# Designing a nanobody against the sulfur carrier protein ThiS

The target is ThiS from Actinomycetes, a small sulfur carrier protein involved in thiamine biosynthesis. The site spans two stretches of its chain that combine strands, loops and a little helix, with a mix of nonpolar and charged side chains.

Target sequence: MKPSPDTVRTGPAVSVNGETRSLARDTTLAELVATLSASPSGVAAAVNESVVPRGEWHRTTLTDGDRVEVLTAVQGG

Starting nanobody (VHH): QVQLVETGGGLVQPGGSLRLSCTASGFVDSDGIVTWYRQAPGKQRELVAVIDVGDGSANYTDSVRGRFTISRDNTKNMVYLQMNSLKPEDTAVYYCNVWGAPSWGQGTQVTVSS

Residues are numbered sequentially along each chain, not by an antibody scheme. All structures are predicted, and each effect comes from comparing modelled interfaces rather than from measurement. Every variant is one substitution in the nanobody, judged against the running best, which begins as the starting design.

## V50Y

The binder's V50, in CDR2, packs against target A44 and V51. Replacing it with tyrosine is expected to reduce affinity sharply. The variant has no reliable docked position, so its contacts can't be read, but a phenol ring is probably too large for the space valine fills.

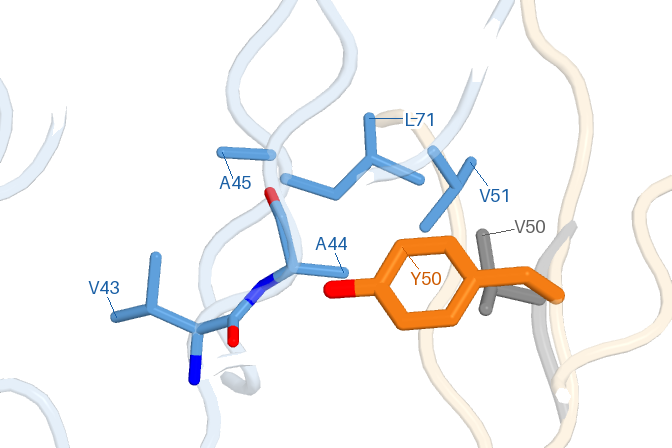
V50Y overlaid on the starting pose near target A44, V51 and L71, with the old side chain gray, the new one orange and target residues blue. The close-ups each come from a single predicted structure, whose polar contacts are dashed; the text goes by what most predictions agree on, which may be fewer bonds.

## A58P

A58, also in CDR2, makes no consistent contact with the target. Proline here is expected to leave affinity about the same, and it isn't kept. P58 also stays clear of the target. Elsewhere, binder I33 reaches target P53, and binder N59 and R65 hydrogen bond to the backbone of target L71 and T72 respectively, without any net benefit.

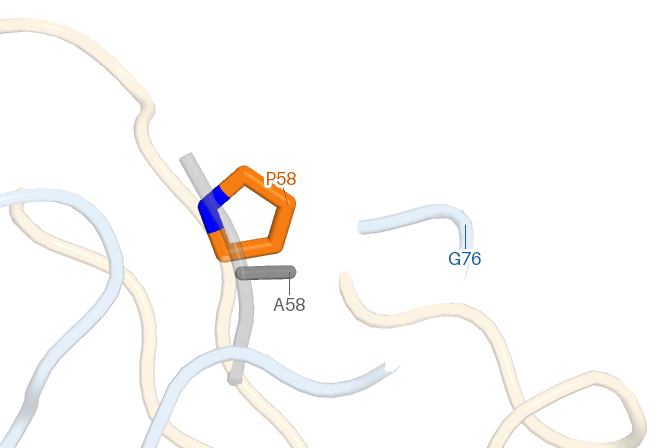
A58P shown with target G76.

## N59D

N59 of CDR2 rests against target V43, A44 and L71. With aspartate, a large drop in affinity is expected, and the complex can't be placed with confidence. The two side chains are nearly the same size, so the likely problem is burying a negative charge against nonpolar groups.

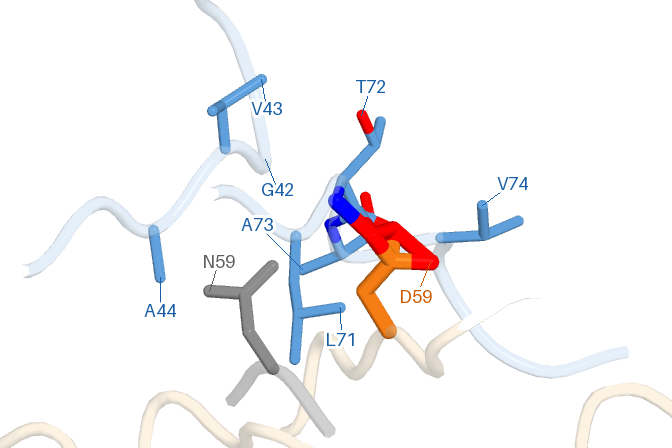
N59D beside target V43, A44 and L71.

## T35D

T35, in CDR1, touches target V51. Aspartate is expected to reduce affinity greatly. No dependable binding mode emerges, plausibly because the carboxylate would give up water and get nothing back from a valine.

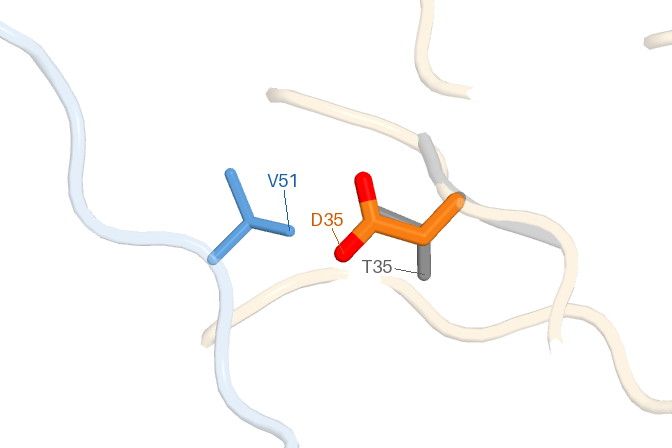
T35D overlaid on the starting pose beside target V51.

## T35K

This variant puts the opposite charge at the same contact with target V51. It too is expected to reduce affinity severely, and its placement is again uncertain. Lysine's length may contribute, but the two results together suggest that position 35 tolerates neither sign of charge.

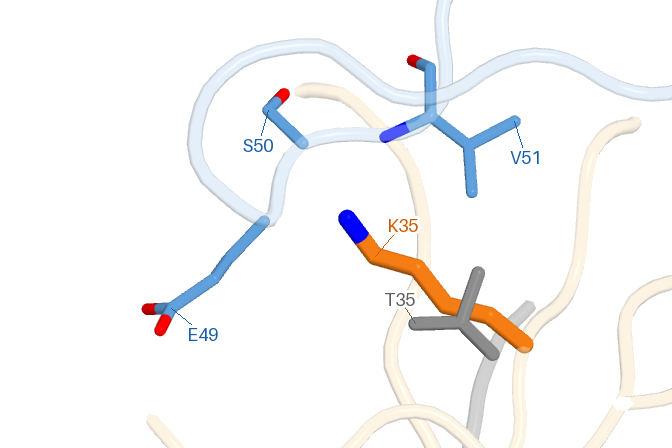
T35K near target E49, S50 and V51.

## V50D

Aspartate now replaces the binder valine that lies against target A44 and V51. The expected result is a steep loss of affinity, with no trustworthy pose to inspect. Aspartate is small, so this position probably needs nonpolar character as well as the right size.

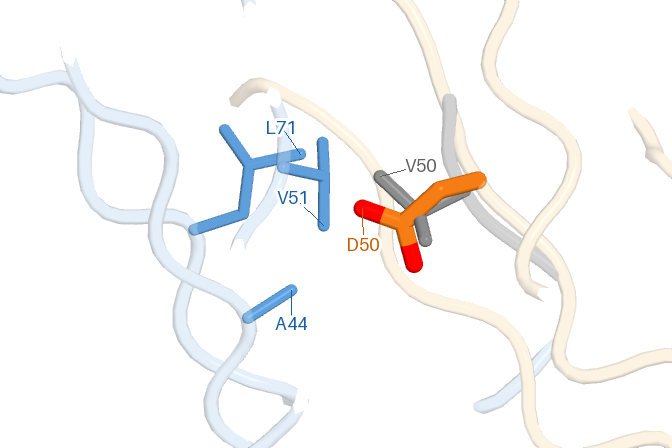
V50D overlaid on the starting pose near target A44, V51 and L71.

## I33L

I33, in CDR1, packs against target V51. Its isomer leucine is expected to enhance affinity, and the variant becomes the running best. L33 keeps V51 and also reaches target P53. Moving the branch one carbon farther from the backbone apparently fits this nonpolar surface better.

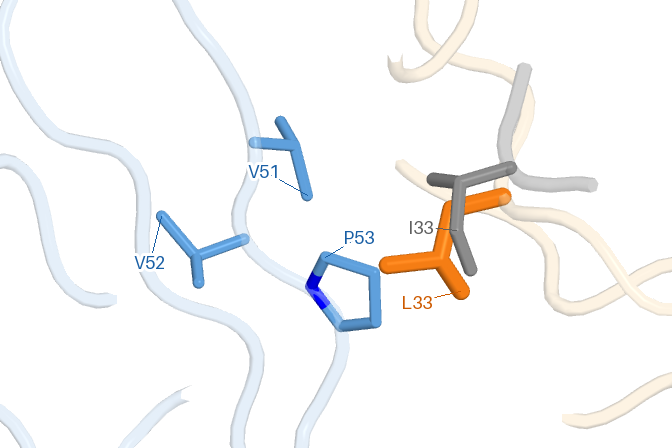
I33L beside target V51, V52 and P53.

## N59V

In the running best, binder N59 hydrogen bonds to the backbone of target G42 and packs against A44 and L71. Valine is expected to enhance affinity, so it is carried forward with L33. V59 gives up the hydrogen bond and packs against all three residues. As the aspartate result also suggests, this patch seems to value a nonpolar partner over a polar one.

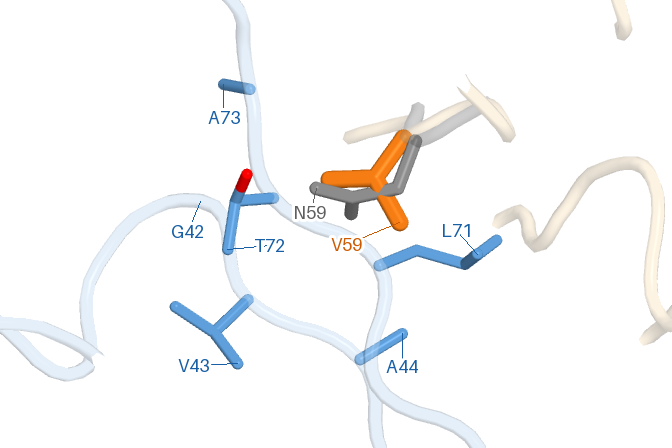
N59V among target G42, A44 and L71.

## W99N

W99, in CDR3, lies against target V51 and P53. Shrinking it to asparagine is expected to make little difference to affinity, and tryptophan stays. N99 only grazes those two residues, which suggests that the indole's contacts were contributing little.

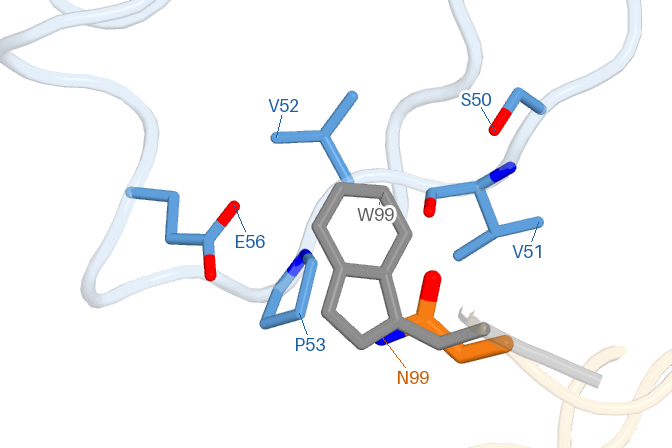
W99N near target V51, P53 and E56.

## L33F

Binder L33 covers target V51 and P53. Phenylalanine is expected to reduce affinity. F33 touches the same two residues, so the contacts don't explain the loss; a rigid, flat ring may simply fit less well than leucine.

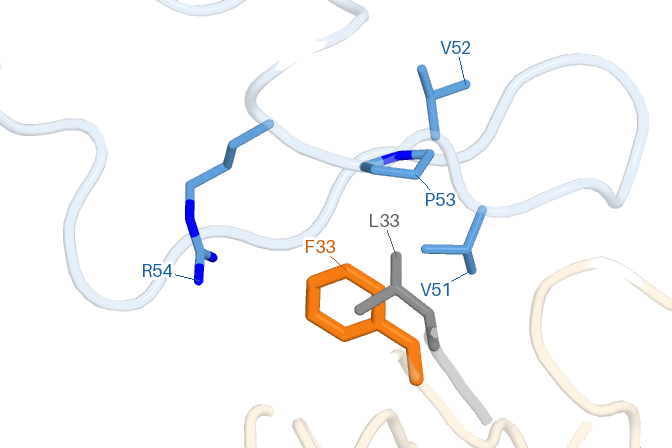
L33F beside target V51, P53 and R54.

## V50I

Isoleucine adds one carbon to the binder valine that contacts target A44 and V51. Even this is expected to reduce affinity. I50 keeps V51 but loses A44, while binder V59 loses both G42 and A44. The extra bulk probably props CDR2 away from the target, costing contacts beyond the substituted position.

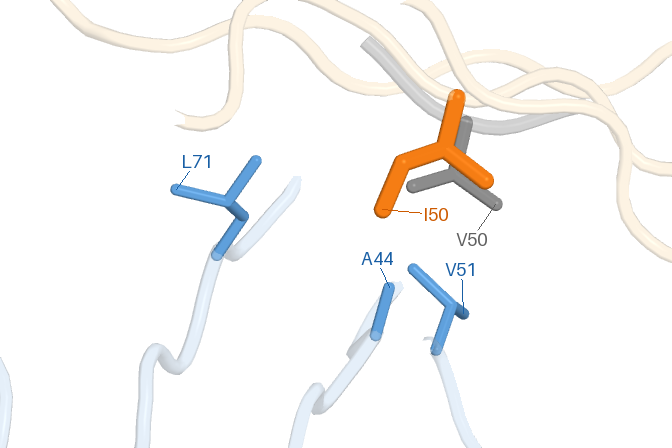
V50I near target A44, V51 and L71.

## W99F

Here the binder tryptophan on target V51 and P53 becomes a smaller aromatic. Expected affinity is essentially unchanged, and so is the running best. F99 keeps P53 and trades V51 for V52. With tryptophan, phenylalanine and asparagine faring alike, position 99 looks permissive.

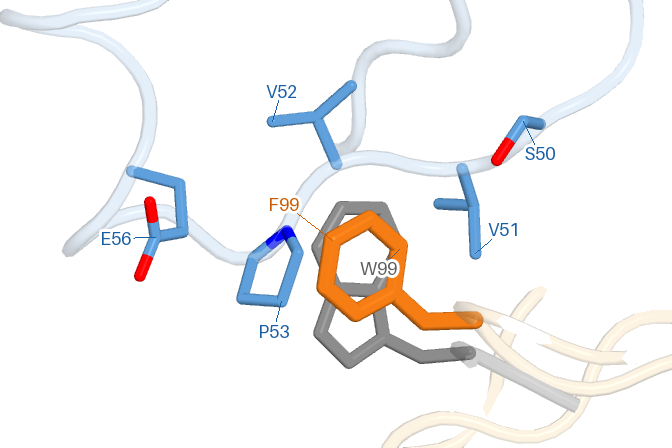
W99F near target V51, V52 and P53.

## L33R

Arginine replaces the binder leucine that packs on target V51 and P53. Affinity is expected to fall. R33 hydrogen bonds to the backbone of target V43, but it loses leucine's packing and sits close to the like charge of target R54. Binder V50 also loses contact with target V51. One hydrogen bond apparently can't cover those costs.

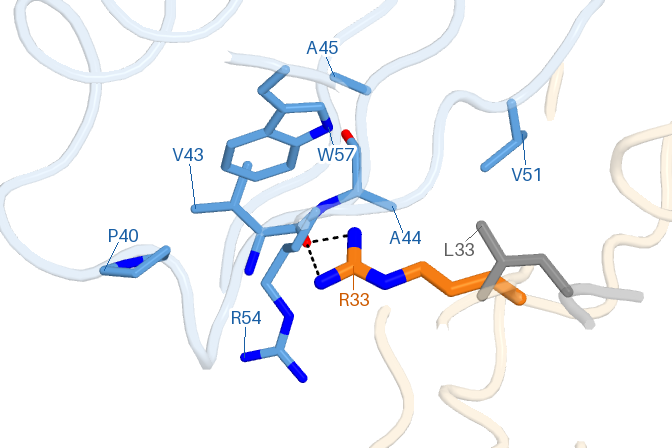
L33R near target V43, V51 and R54.

## V50Y again

Binder V50 still contacts target A44 and V51, and tyrosine is now tried alongside L33 and V59. A large reduction in affinity is expected, and the variant has no credible docked arrangement. The two retained substitutions don't seem to have made room for a ring.

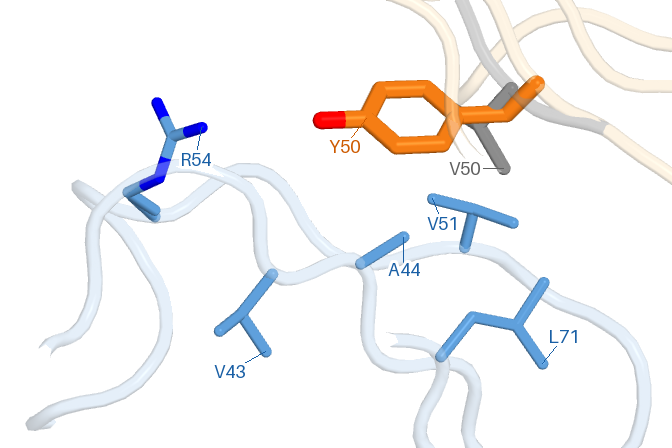
V50Y shown with target A44, V51, R54 and L71.

## L33E

Glutamate takes the place of binder L33, the partner of target V51 and P53. It is expected to reduce affinity. E33 forms a salt bridge with target R54 and keeps V51, but loses P53. Since both charges fare worse than leucine, well-fitted nonpolar packing probably matters more here than pairing with R54.

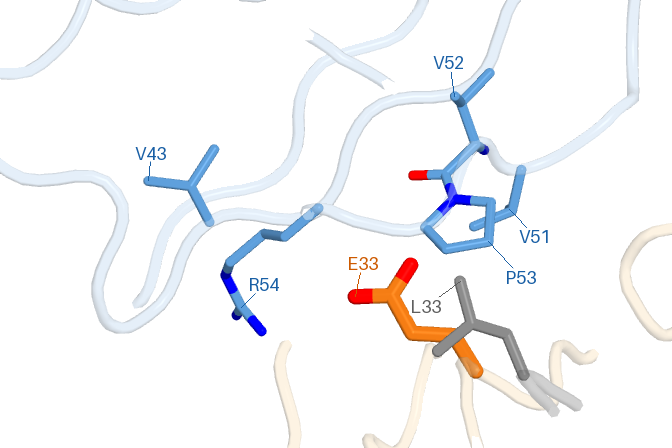
L33E near target V51, P53 and R54.

## T35N

Binder T35, against target V51, becomes asparagine. This is expected to enhance affinity, and N35 joins L33 and V59 in the running best. N35 still packs on V51, but the binder's framework residue Y37 now packs against target E69 and hydrogen bonds to it. The benefit may therefore be indirect, through a small shift in how the nanobody sits. The contrast with aspartate suggests that polarity is acceptable here as long as it is uncharged.

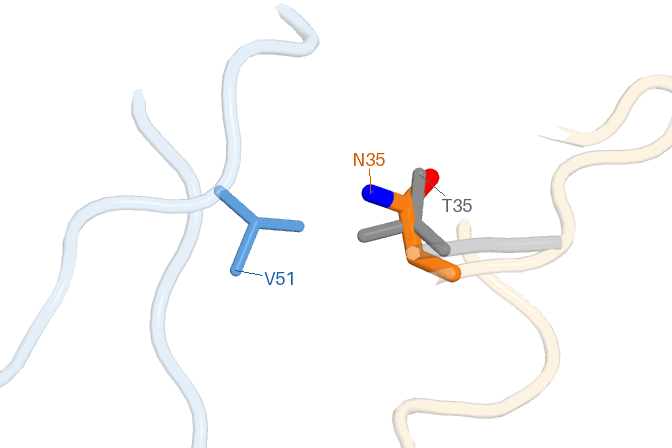
T35N beside target V51.

## V50Y revisited

With N35 in place, binder V50 continues to pack on target A44 and V51. Tyrosine is once more expected to reduce affinity drastically, and no convincing pose results. The same outcome in three backgrounds points to a size limit at this position.

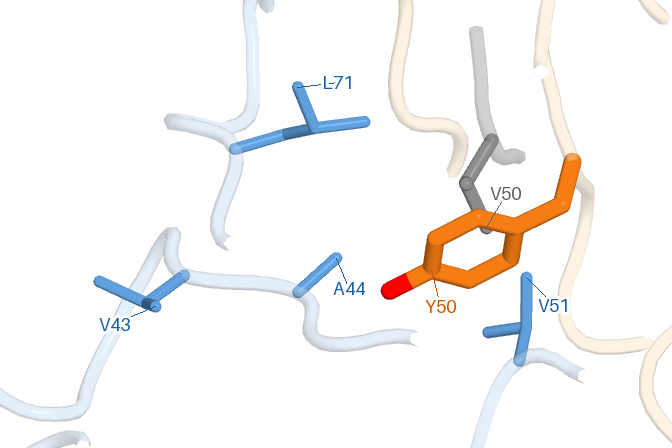
V50Y shown with target V43, A44, V51 and L71.

## L33F again

In the running best, binder L33 now packs only against target P53. Phenylalanine is expected to reduce affinity greatly, a larger penalty than it carried before T35N. F33 also touches P53, so the contacts again offer no explanation. The N35 design may leave less freedom to accommodate a ring.

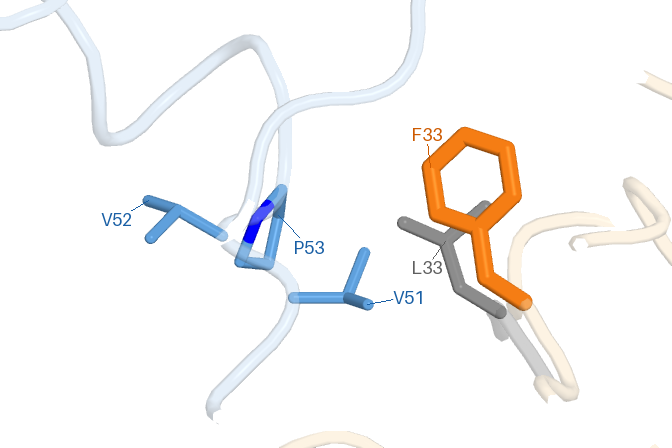
L33F beside target V51, V52 and P53.

## The resulting design

The best design overall combines I33L, T35N and N59V. It is expected to have much higher affinity than the start, though its modelled interface is only moderately confident.

Final sequence: QVQLVETGGGLVQPGGSLRLSCTASGFVDSDGLVNWYRQAPGKQRELVAVIDVGDGSAVYTDSVRGRFTISRDNTKNMVYLQMNSLKPEDTAVYYCNVWGAPSWGQGTQVTVSS

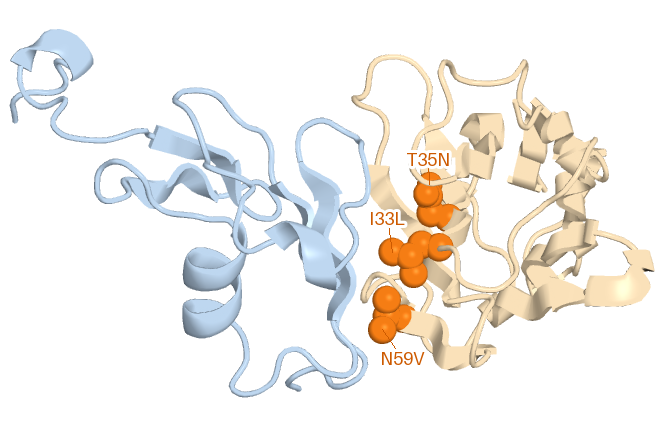
The whole final complex, with the target pale blue, the binder pale orange and the side chains that differ from the start as orange spheres.

## What ThiS wants from a binder

The predictions favor compact, uncharged side chains over the nonpolar surface formed by target A44, V51, P53 and L71. Binder position 50, against A44 and V51, does best with valine, and even isoleucine appears too large. Position 59 also favors valine, which in the final model contacts target G42, A44, L71, T72 and A73. Position 33 favors leucine against target P53, and position 35 favors neutral asparagine beside target V51. Positions 58 and 99 are indifferent to the substitutions tried.

The framework supplies much of the remaining modelled interface, although it was never varied. Binder L47 packs on target V51, E69 and L71 and makes a backbone hydrogen bond to E69, which binder Y37 also hydrogen bonds to. Binder R45 forms a salt bridge with target E49 and a backbone hydrogen bond to target R67. Binder R65 packs on target V74 and hydrogen bonds to the T72 backbone.

The predictions argue against aromatic rings at binder positions 33 and 50, either charge at 33 or 35, and aspartate at 50 or 59. On this nonpolar patch, they favor a snug fit over an added hydrogen bond or salt bridge that sacrifices packing.